Substitutions in a minibinder against secondary thiamine-phosphate synthase

The target is a bacterial secondary thiamine-phosphate synthase, or possibly one domain of it. Its site consists of beta strands with backbone available for pairing and largely hydrophobic side chains, bordered by a helix and a loop that carry charged residues.

Target sequence: MQGTIANCGVACSQGMLHVFIQHTSASLALNEAASPDVRGDLERHLNHLVPEEQPYYQHTLEGPDDMPAHIKAVLIGPGLWLPVQDGALALGTWQGLYLCEHRDQGGPRTLMLTLMGPDA

Starting binder, 69 residues: MRIVTTPVEIDANERTVRMGGQERRPEPPDNPTRIVVVDISFRRLDGRVVVDVAIGPPGLRPAIVEHLV

Folding the sequences together gives this model.
């Protein structure tokens, strides 16, 4: 497992994790973690629903994928509350957290993780 | 009640995770989509809970899948 370590001082028998993306052109969602086909189909379908260069877009100076990314971000949302139980995220067997990058070259995205629960 | 907030940076294209001044590149992506799975897990360390963040293909991280119950 590769990642970083944070000392939270929180007992994790019961709690909540909030995840919030600090960007206007990327979003967070929960869906099937196991199948890459689901993620591929979702991305392709979102591109179909929100095409580039529509005549009613006035926000055009950031490239053709930028206004579609804003729309997708509004449709999907920037944050999720996730339950914590017995030292783990209490997700369903097939659920995973998605970061949905809507820009072709969006670069690094900042997620704020807020863990809440009884004192350890 | 305790509340702790920490930032993490994730680049979906480069598949990198950066947290606490450390950067990690997990396994290569199983497909080229811009929708990535973010795995957030907890470990106990000396009576404390630490938060680990990774990008990983689903089902290809057996320790996490086997112990997320």
């Amino acid at each position: 497992m590769q990642g970083t370590i944070a000392n939270c001082g929180v007992a994790c028998s019961q709690g909540m994790l909030h995840v919030f993306i600090q960007h206007t052109s990327a979003s967070l969602a929960l869906n099937e973690a196991a199948s890459p086909d689901v993620r591929g189909d979702l991305e392709r379908h979102l591109n179909h629903l929100v095409p580039e260069e529509q005549p009613y877009y006035q926000h055009t100076l950031e490239g053709p994928d930028d206004m579609p990314a804003h729309i997708k971000a509004v449709l999907i949302g920037p944050g999720l509350w996730l339950p914590v139980q017995d030292g783990a995220l209490a997700l369903g067997t097939w659920q995973g957290l998605y970061l949905c990058e809507h820009r072709d070259q969006g670069g690094p995205r900042t997620l704020m993780l807020t863990l809440m629960g009884p004192d350890a | 009640m305790r509340i702790v907030t920490t930032p993490v940076e994730i680049d979906a294209n480069e598949r990198t995770v950066r947290m606490g001044g450390q950067e990690r590149r997990p396994e290569p992506p199983d497909n080229p989509t811009r929708i990535v799975v973010v795995d957030i897990s907890f470990r106990r360390l000396d009576g404390r809970v630490v938060v680990d963040v990774a990008i990983g293909p689903p089902g290809l991280r057996p320790a996490i899948v086997e112990h997320l119950v």

All structures and binding effects described here are computed predictions, and none has been measured at the bench.

At the start, the binder's first strand pairs with the target from Arg109 to Gly117, while binder residues 34 to 38 run alongside target Leu97 to Glu101. Binder Ile40 and Phe42 lie against a hydrophobic patch that includes target Leu17, Val84, Leu113 and Leu115. Each round makes its substitutions in the binder that is the running best at that point.

1. Swapping in Arg2 to Phe, Thr6 to Phe, Met19 to Pro and Arg34 to Ala is predicted to leave an about equally good binder. Binder Phe2 trades a salt bridge with target Asp119 for contacts including target Cys8, Cys12 and Leu115. Binder Phe6 reaches target Thr4, Ala6 and Leu113, while Pro19 only grazes the target. Binder Ala34 loses the salt bridges to target Glu43 and Asp104 but keeps its backbone hydrogen bonds to Glu43 and Glu101. Added nonpolar contact may offset the lost charge pairs, or neither may matter much. The starting design stays.

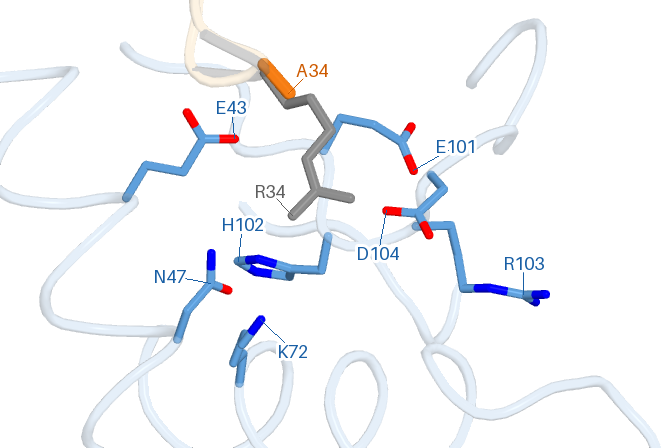
Binder Arg34 to Ala near target Glu43, Glu101 and Asp104, with the old side chain gray, the new one orange and target residues blue. Dashes in these pictures mark polar contacts in a single prediction; the text follows the consensus of the predictions, so the two can differ.

2. In silico, Pro26 to Ala with Pro57 to Asp should raise affinity for the target. Neither loop proline has a lasting target contact. Afterwards, binder Ala26 brushes target Met1, which binder Arg24 now also contacts, and binder Asp57 sits at the edge of target Pro36 and Arg39. A carboxylate near that arginine could help, as could freeing the loops from proline's restricted geometry, but the effects cannot be separated. Both substitutions carry forward.

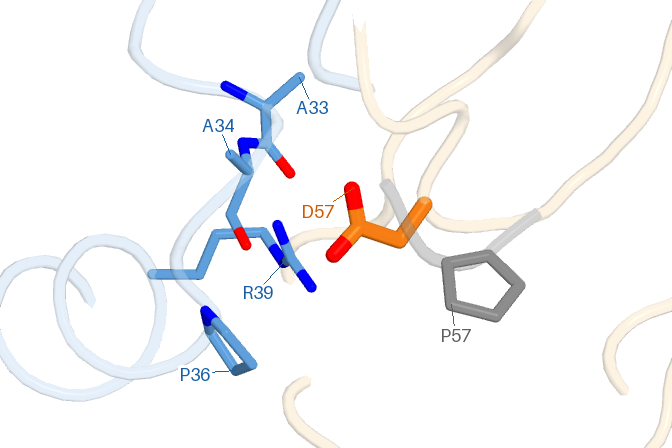
Binder Pro57 to Asp, with target Ala33, Ala34, Pro36 and Arg39.

3. If Arg34 to Thr and Val49 to Ile go ahead, the running best is expected to be outperformed as a binder. In place of arginine's salt bridges, binder Thr34 hydrogen bonds to target Glu43 and the backbone of Glu101. Binder strand position 49 exchanges contact with target Cys8 and Cys12 for a light touch on Cys12 and Leu115. The whole binder also shifts, bringing its Glu9 against target Pro108 and its Thr33 against target Glu43, while its Arg2 loses the salt bridge to target Asp119. The gain may owe something to this new seating. Both substitutions are kept.

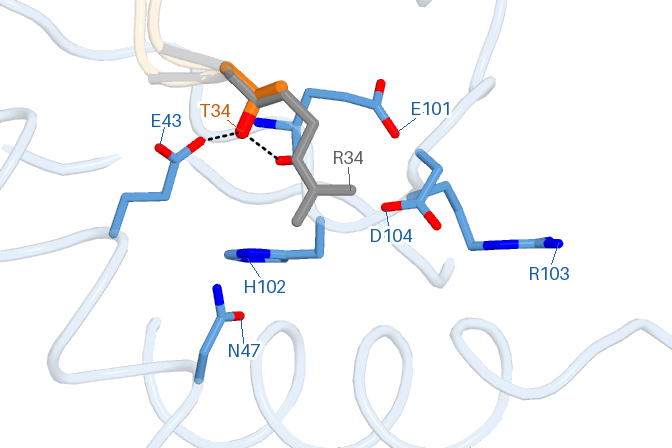
Binder Arg34 to Thr, with target Glu43, Glu101 and Asp104.

4. Introducing Met1 to Arg, Asn13 to Asp, Val38 to Pro and Ile40 to Val leaves a far weaker predicted binder. The variant cannot be placed reliably on the target, so only the old contacts offer clues. Binder Val38 pairs its backbone with target Leu97, and proline, lacking an amide hydrogen, could disrupt that pairing. Binder Ile40 touches target Leu17 and Leu113, which valine may reach less well. Charges also arrive at binder position 1, previously against target Met116 and Gly117, and position 13, previously bonded to the backbone of target Asp104 and Gly106. Any of these could contribute, and all are dropped.

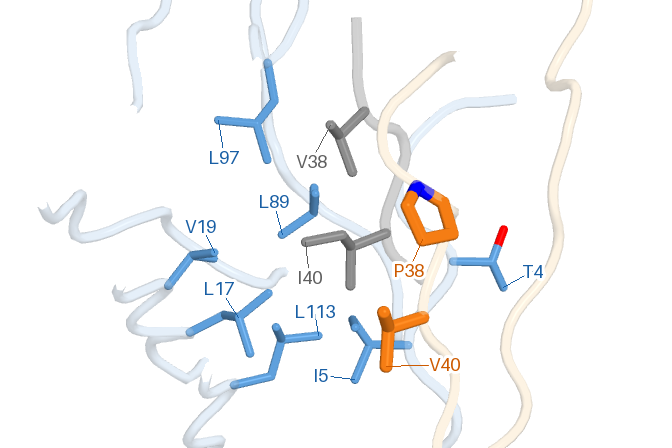
Binder Ile40 to Val and Val38 to Pro, with target Leu17, Val19, Leu97 and Leu113.

5. By computation, Val4 to Ile, Thr34 to Arg, Ser41 to Thr and Asp52 to Arg should together raise affinity. Binder Ile4 keeps its backbone pairing with target Leu115 and adds side-chain contact, a natural match for leucine. Binder Arg34 regains salt bridges to target Glu43 and Asp104, though it lies near the like charge of target Lys72. Binder Thr41 skims target Gly87 as serine did, and position 52 stays off the interface. Since both removing and restoring Arg34 have accompanied gains, it cannot simply take the credit. This variant becomes the running best.

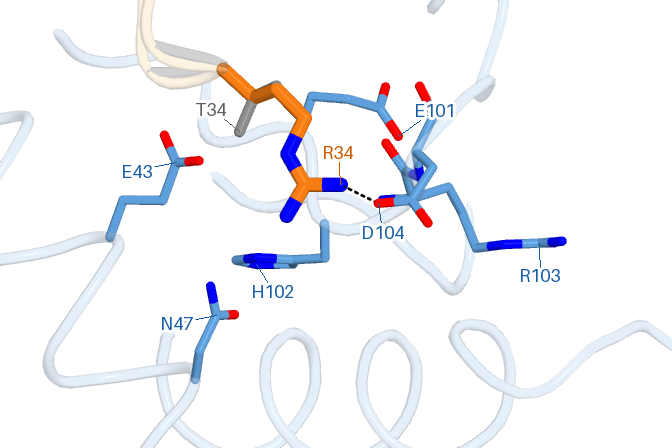
Binder Thr34 to Arg, with target Glu43, Glu101, Arg103 and Asp104.

6. With Arg34 to Ser and Val37 to Ile, the running best is predicted to be roughly matched. Binder Ser34 gives up the salt bridges but hydrogen bonds to target Glu43 and retains the backbone bonds. Binder Ile37 meets target Ala33, Arg39 and Tyr98 just as valine does, so its extra carbon seems to find nothing new. Neither substitution is kept.

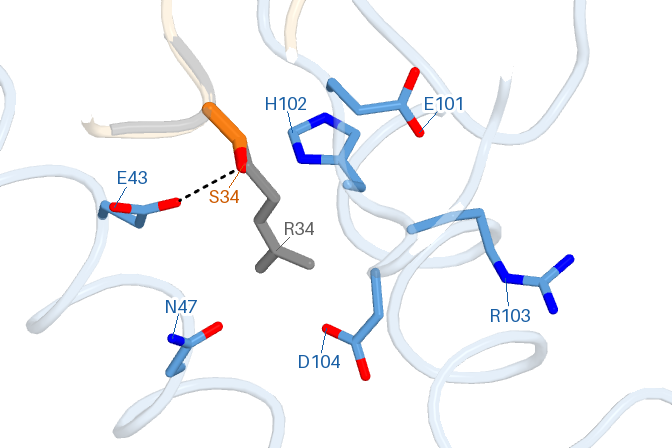
Binder Arg34 to Ser, with target Glu43, Glu101 and Asp104.

7. Swapping in Arg34 to Met and Arg44 to Thr is expected to leave binding about as strong. Binder Met34 cannot form salt bridges, yet it still rests against target Glu101 with its backbone bonds intact. Binder Arg44, on a strand, contacts target Ala11 and bonds to the backbone of target Ala120, whereas threonine only brushes Cys8, Gly9 and Ala11 there. Neither arginine appears essential, and the running best stands.

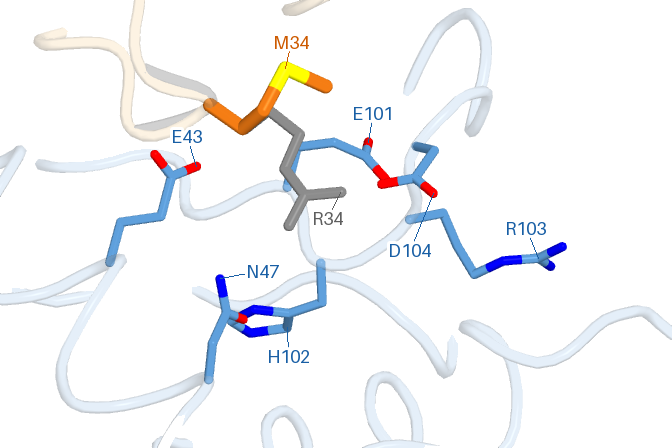
Binder Arg34 to Met, with target Glu43, Glu101 and Arg103.

8. In silico, Val37 to Ile with Thr41 to Ser should not appreciably alter affinity. Binder Ile37 again keeps valine's partners, and either hydroxyl residue at binder position 41 only just reaches target Gly87. Nearby, binder Arg44 gains a backbone hydrogen bond with target Ala11, while binder Phe42 stops leaning on target Gly87. These conservative strand substitutions look tolerated, but are not carried forward.

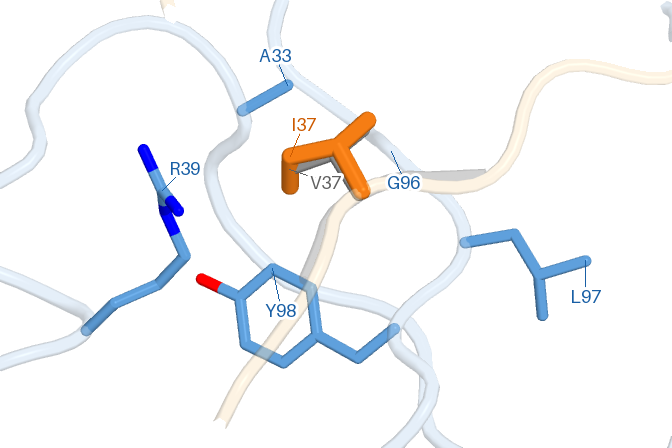
Binder Val37 to Ile, with target Ala33, Arg39 and Tyr98.

9. If Glu14 to Ala, Arg34 to Gly, Thr41 to Ser and Pro58 to Asp go ahead, the running best will be about matched in modelled binding. Binder position 14 remains off the interface and 41 remains marginal. Binder Asp58 loses proline's contact with target Pro36 and grazes Ala34 instead, and binder Ile35 loses its hydrogen bond to target Arg39. Binder Gly34, with no side chain, still bonds to target Glu43 and Glu101, suggesting that the backbone does much of this position's work. The running best is unchanged.

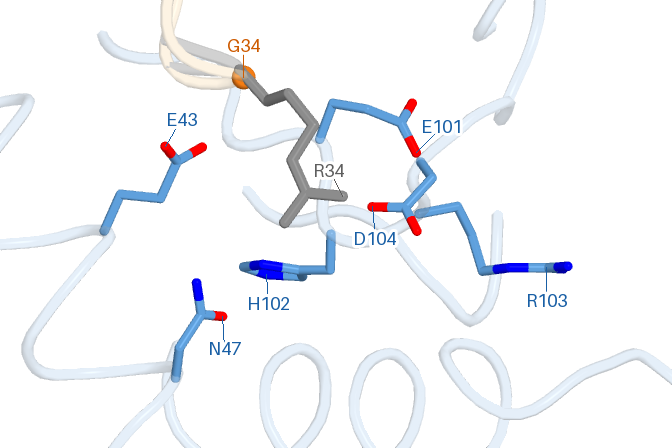
Binder Arg34 to Gly, with target Glu43, Glu101 and Asp104.

10. Introducing Asp11 to Glu, Phe42 to Leu, Arg44 to Lys and Leu45 to Ala is predicted to leave a much weaker binder. Binder Glu11 keeps the contacts with target Gly107 and Pro108. Binder Leu42 still reaches target Val84 and Leu115, but loses Leu17 and Gly87, including the backbone bond to the latter. Binder Lys44 moves to target Asn7 and Cys8, and binder Ala45 loses a faint contact with that Asn7. Poorer filling of the hydrophobic patch at position 42 is a plausible cause, since position 44 accepts threonine in round 7, but it is not isolated. The set is discarded.

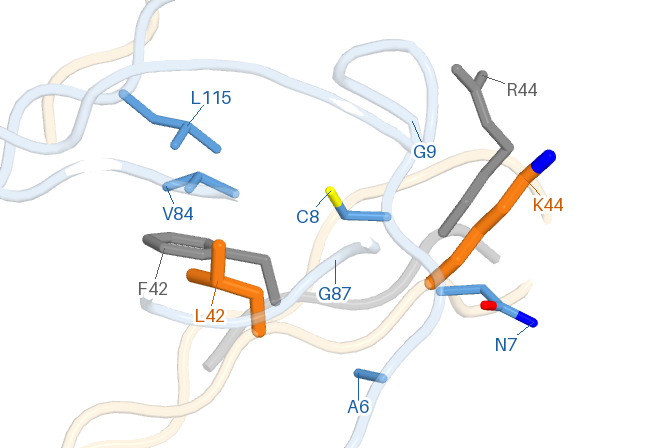
Binder Arg44 to Lys and Phe42 to Leu, with target Asn7, Cys8, Val84, Gly87 and Leu115.

11. Val38 to Phe with Arg44 to Leu should leave computed affinity about where it is. Binder Phe38 preserves the backbone pairing with target Leu97 and spreads onto target Val19, Leu28, Tyr98, Leu99 and Leu111. Binder Leu44 settles against target Cys8 and Gly9 in place of Ala11 and Ala120, and binder Ile35 loses its hydrogen bond to target Arg39. There seems to be room for a ring, though the contacts do not explain why it brings no net gain. Neither substitution is adopted.

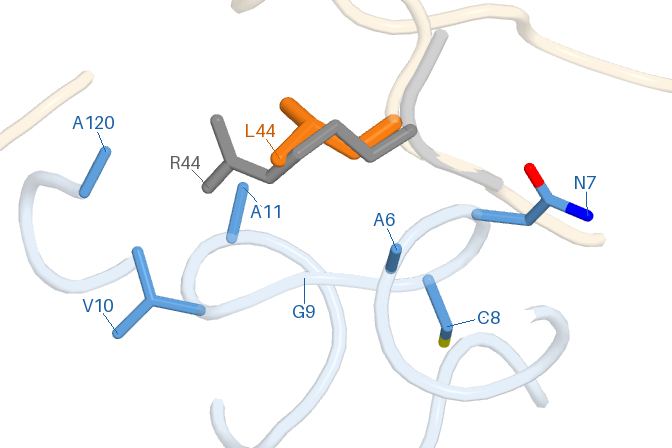
Binder Arg44 to Leu, with target Cys8, Gly9, Ala11 and Ala120.

12. With Asp11 to Ser and Ile49 to Met in place, the running best is expected to be more or less equalled. Binder Ser11 keeps target Pro108 but lets go of Gly107, while binder Asn13 gains hydrogen bonds to the backbone of target Arg103 and Gly106. Binder Met49, like isoleucine, stays at the fringe near target Leu115. Neither position seems demanding, and the running best remains.

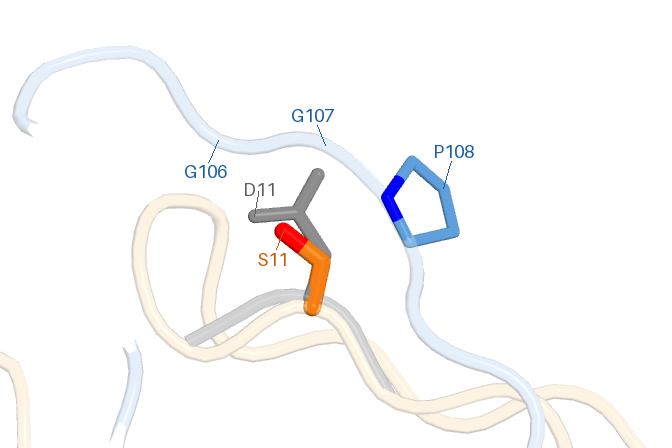
Binder Asp11 to Ser, with target Gly106, Gly107 and Pro108.

13. Swapping in Arg2 to Leu, Ile10 to Gln, Val36 to Phe and Pro58 to Leu gives a far weaker binder in the prediction. Binder Leu2 keeps its backbone bond with target Gly117, but binder Gln10 loses both the contact with target Leu99 and the pairing with Arg109. Binder Phe36 stays paired with target Leu99 and now presses on Glu101, while binder Leu58 leaves target Pro36. The binder shifts, and its Ala12 and Asn13 lose their holds on target Glu101 and Asp104. A polar residue and a bulky ring arriving around the same target leucine may unseat this end of the interface. Nothing is retained.

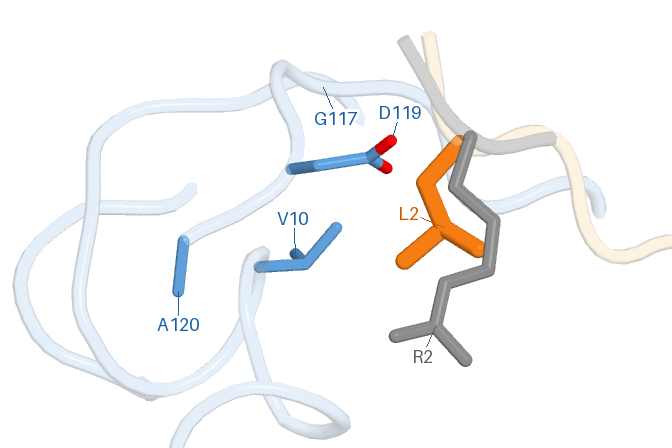
Binder Arg2 to Leu, with target Val10, Gly117, Asp119 and Ala120.

14. In silico, Arg2 to Lys and Arg34 to Asn should make little difference to affinity. Binder Lys2 preserves the charge and the backbone bond with target Gly117. Binder Asn34 drops the salt bridges but holds target Glu43 and Glu101 through its backbone, as every earlier residue there does. The running best keeps both arginines.

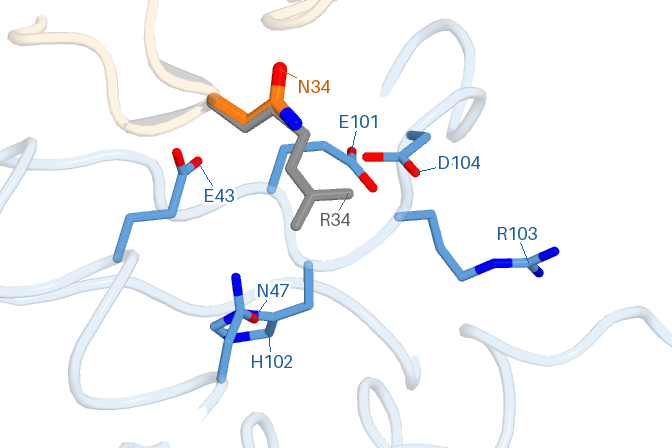
Binder Arg34 to Asn, with target Glu43, Glu101 and Asp104.

15. If Arg2 to Glu and Ile35 to Val go ahead, predicted binding will about match the running best. Binder position 2 stays paired with target Gly117 despite the charge reversal, and adds a backbone bond to target Asp119, so its charge seems unimportant. The shorter binder Val35 loses target Glu43 but retains Arg39, Tyr98 and Cys100, which is apparently enough. Neither substitution goes forward.

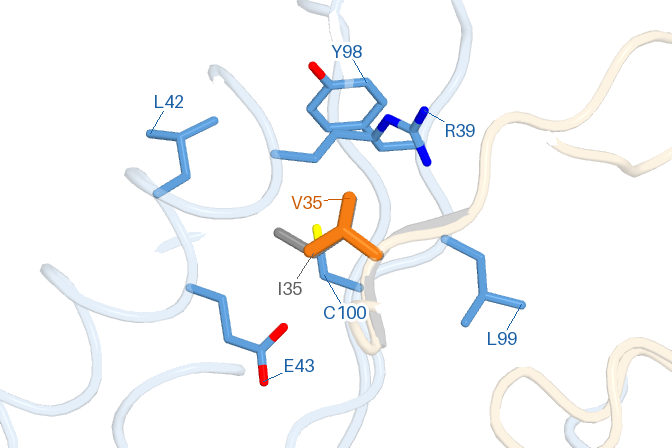
Binder Ile35 to Val, with target Arg39, Glu43, Tyr98 and Cys100.

16. Introducing Ile4 to Val, Arg34 to Ser, Ile49 to Val and Asp57 to Ser is predicted to leave a comparably good binder. Binder Val4 keeps only its backbone pairing with target Leu115, which binder Val49 just brushes. Binder Ser34 again hydrogen bonds to target Glu43, and binder Ser57 loses the salt bridge that aspartate makes with target Arg39 in the running best. All the replaced residues arrived in improving rounds, and the contacts do not explain why removing them costs so little. The running best holds.

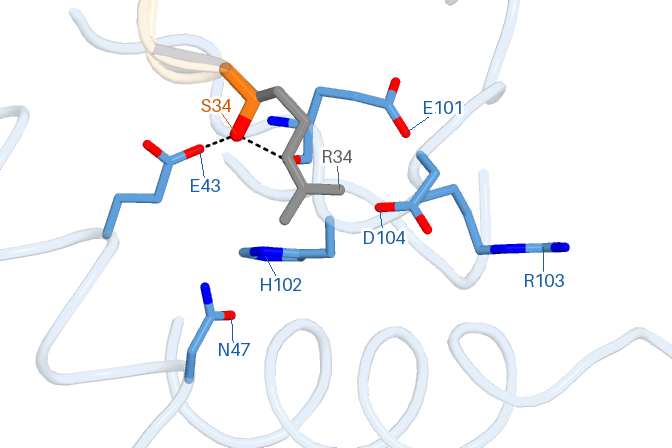
Binder Arg34 to Ser, with target Glu43, Asn47 and Glu101.

The best design overall is the one from round 5, which is predicted to bind far better than the start. It differs from the start by Val4 to Ile, Pro26 to Ala, Ser41 to Thr, Val49 to Ile, Asp52 to Arg and Pro57 to Asp.

Final binder: MRIITTPVEIDANERTVRMGGQERRAEPPDNPTRIVVVDITFRRLDGRIVVRVAIGDPGLRPAIVEHLV

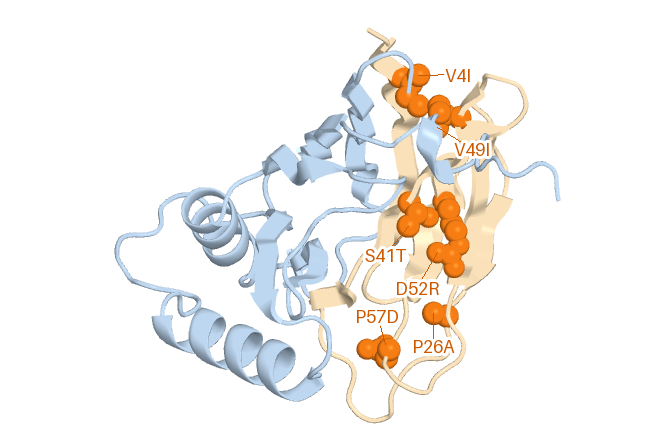
The final complex, with the target pale blue, the binder pale orange and side chains that differ from the start as orange spheres.

The predictions favor a binder built on backbone pairing. Binder positions 2, 4, 6, 8 and 10 pair with target Gly117, Leu115, Leu113, Leu111 and Arg109, and binder positions 34, 36 and 38 with target Glu101, Leu99 and Leu97. Hydrophobic side chains support this framework: binder Ile10 against target Leu99, binder Ile40 against target Leu17 and Leu113, and binder Phe42 against target Leu17, Val84 and Leu115. Valine or isoleucine suits binder positions 4, 35 and 37, and position 38 accepts valine or phenylalanine.

Salt bridges look optional. Binder position 2 takes either charge, position 34 tolerates residues from glycine to arginine, and Asp57 complements target Arg39 without appearing necessary. The large predicted losses all come from combined substitutions, so the cautions are inferences: avoid proline at binder position 38, a polar residue at 10 alongside a bulky one at 36, and smaller side chains at 40 and 42.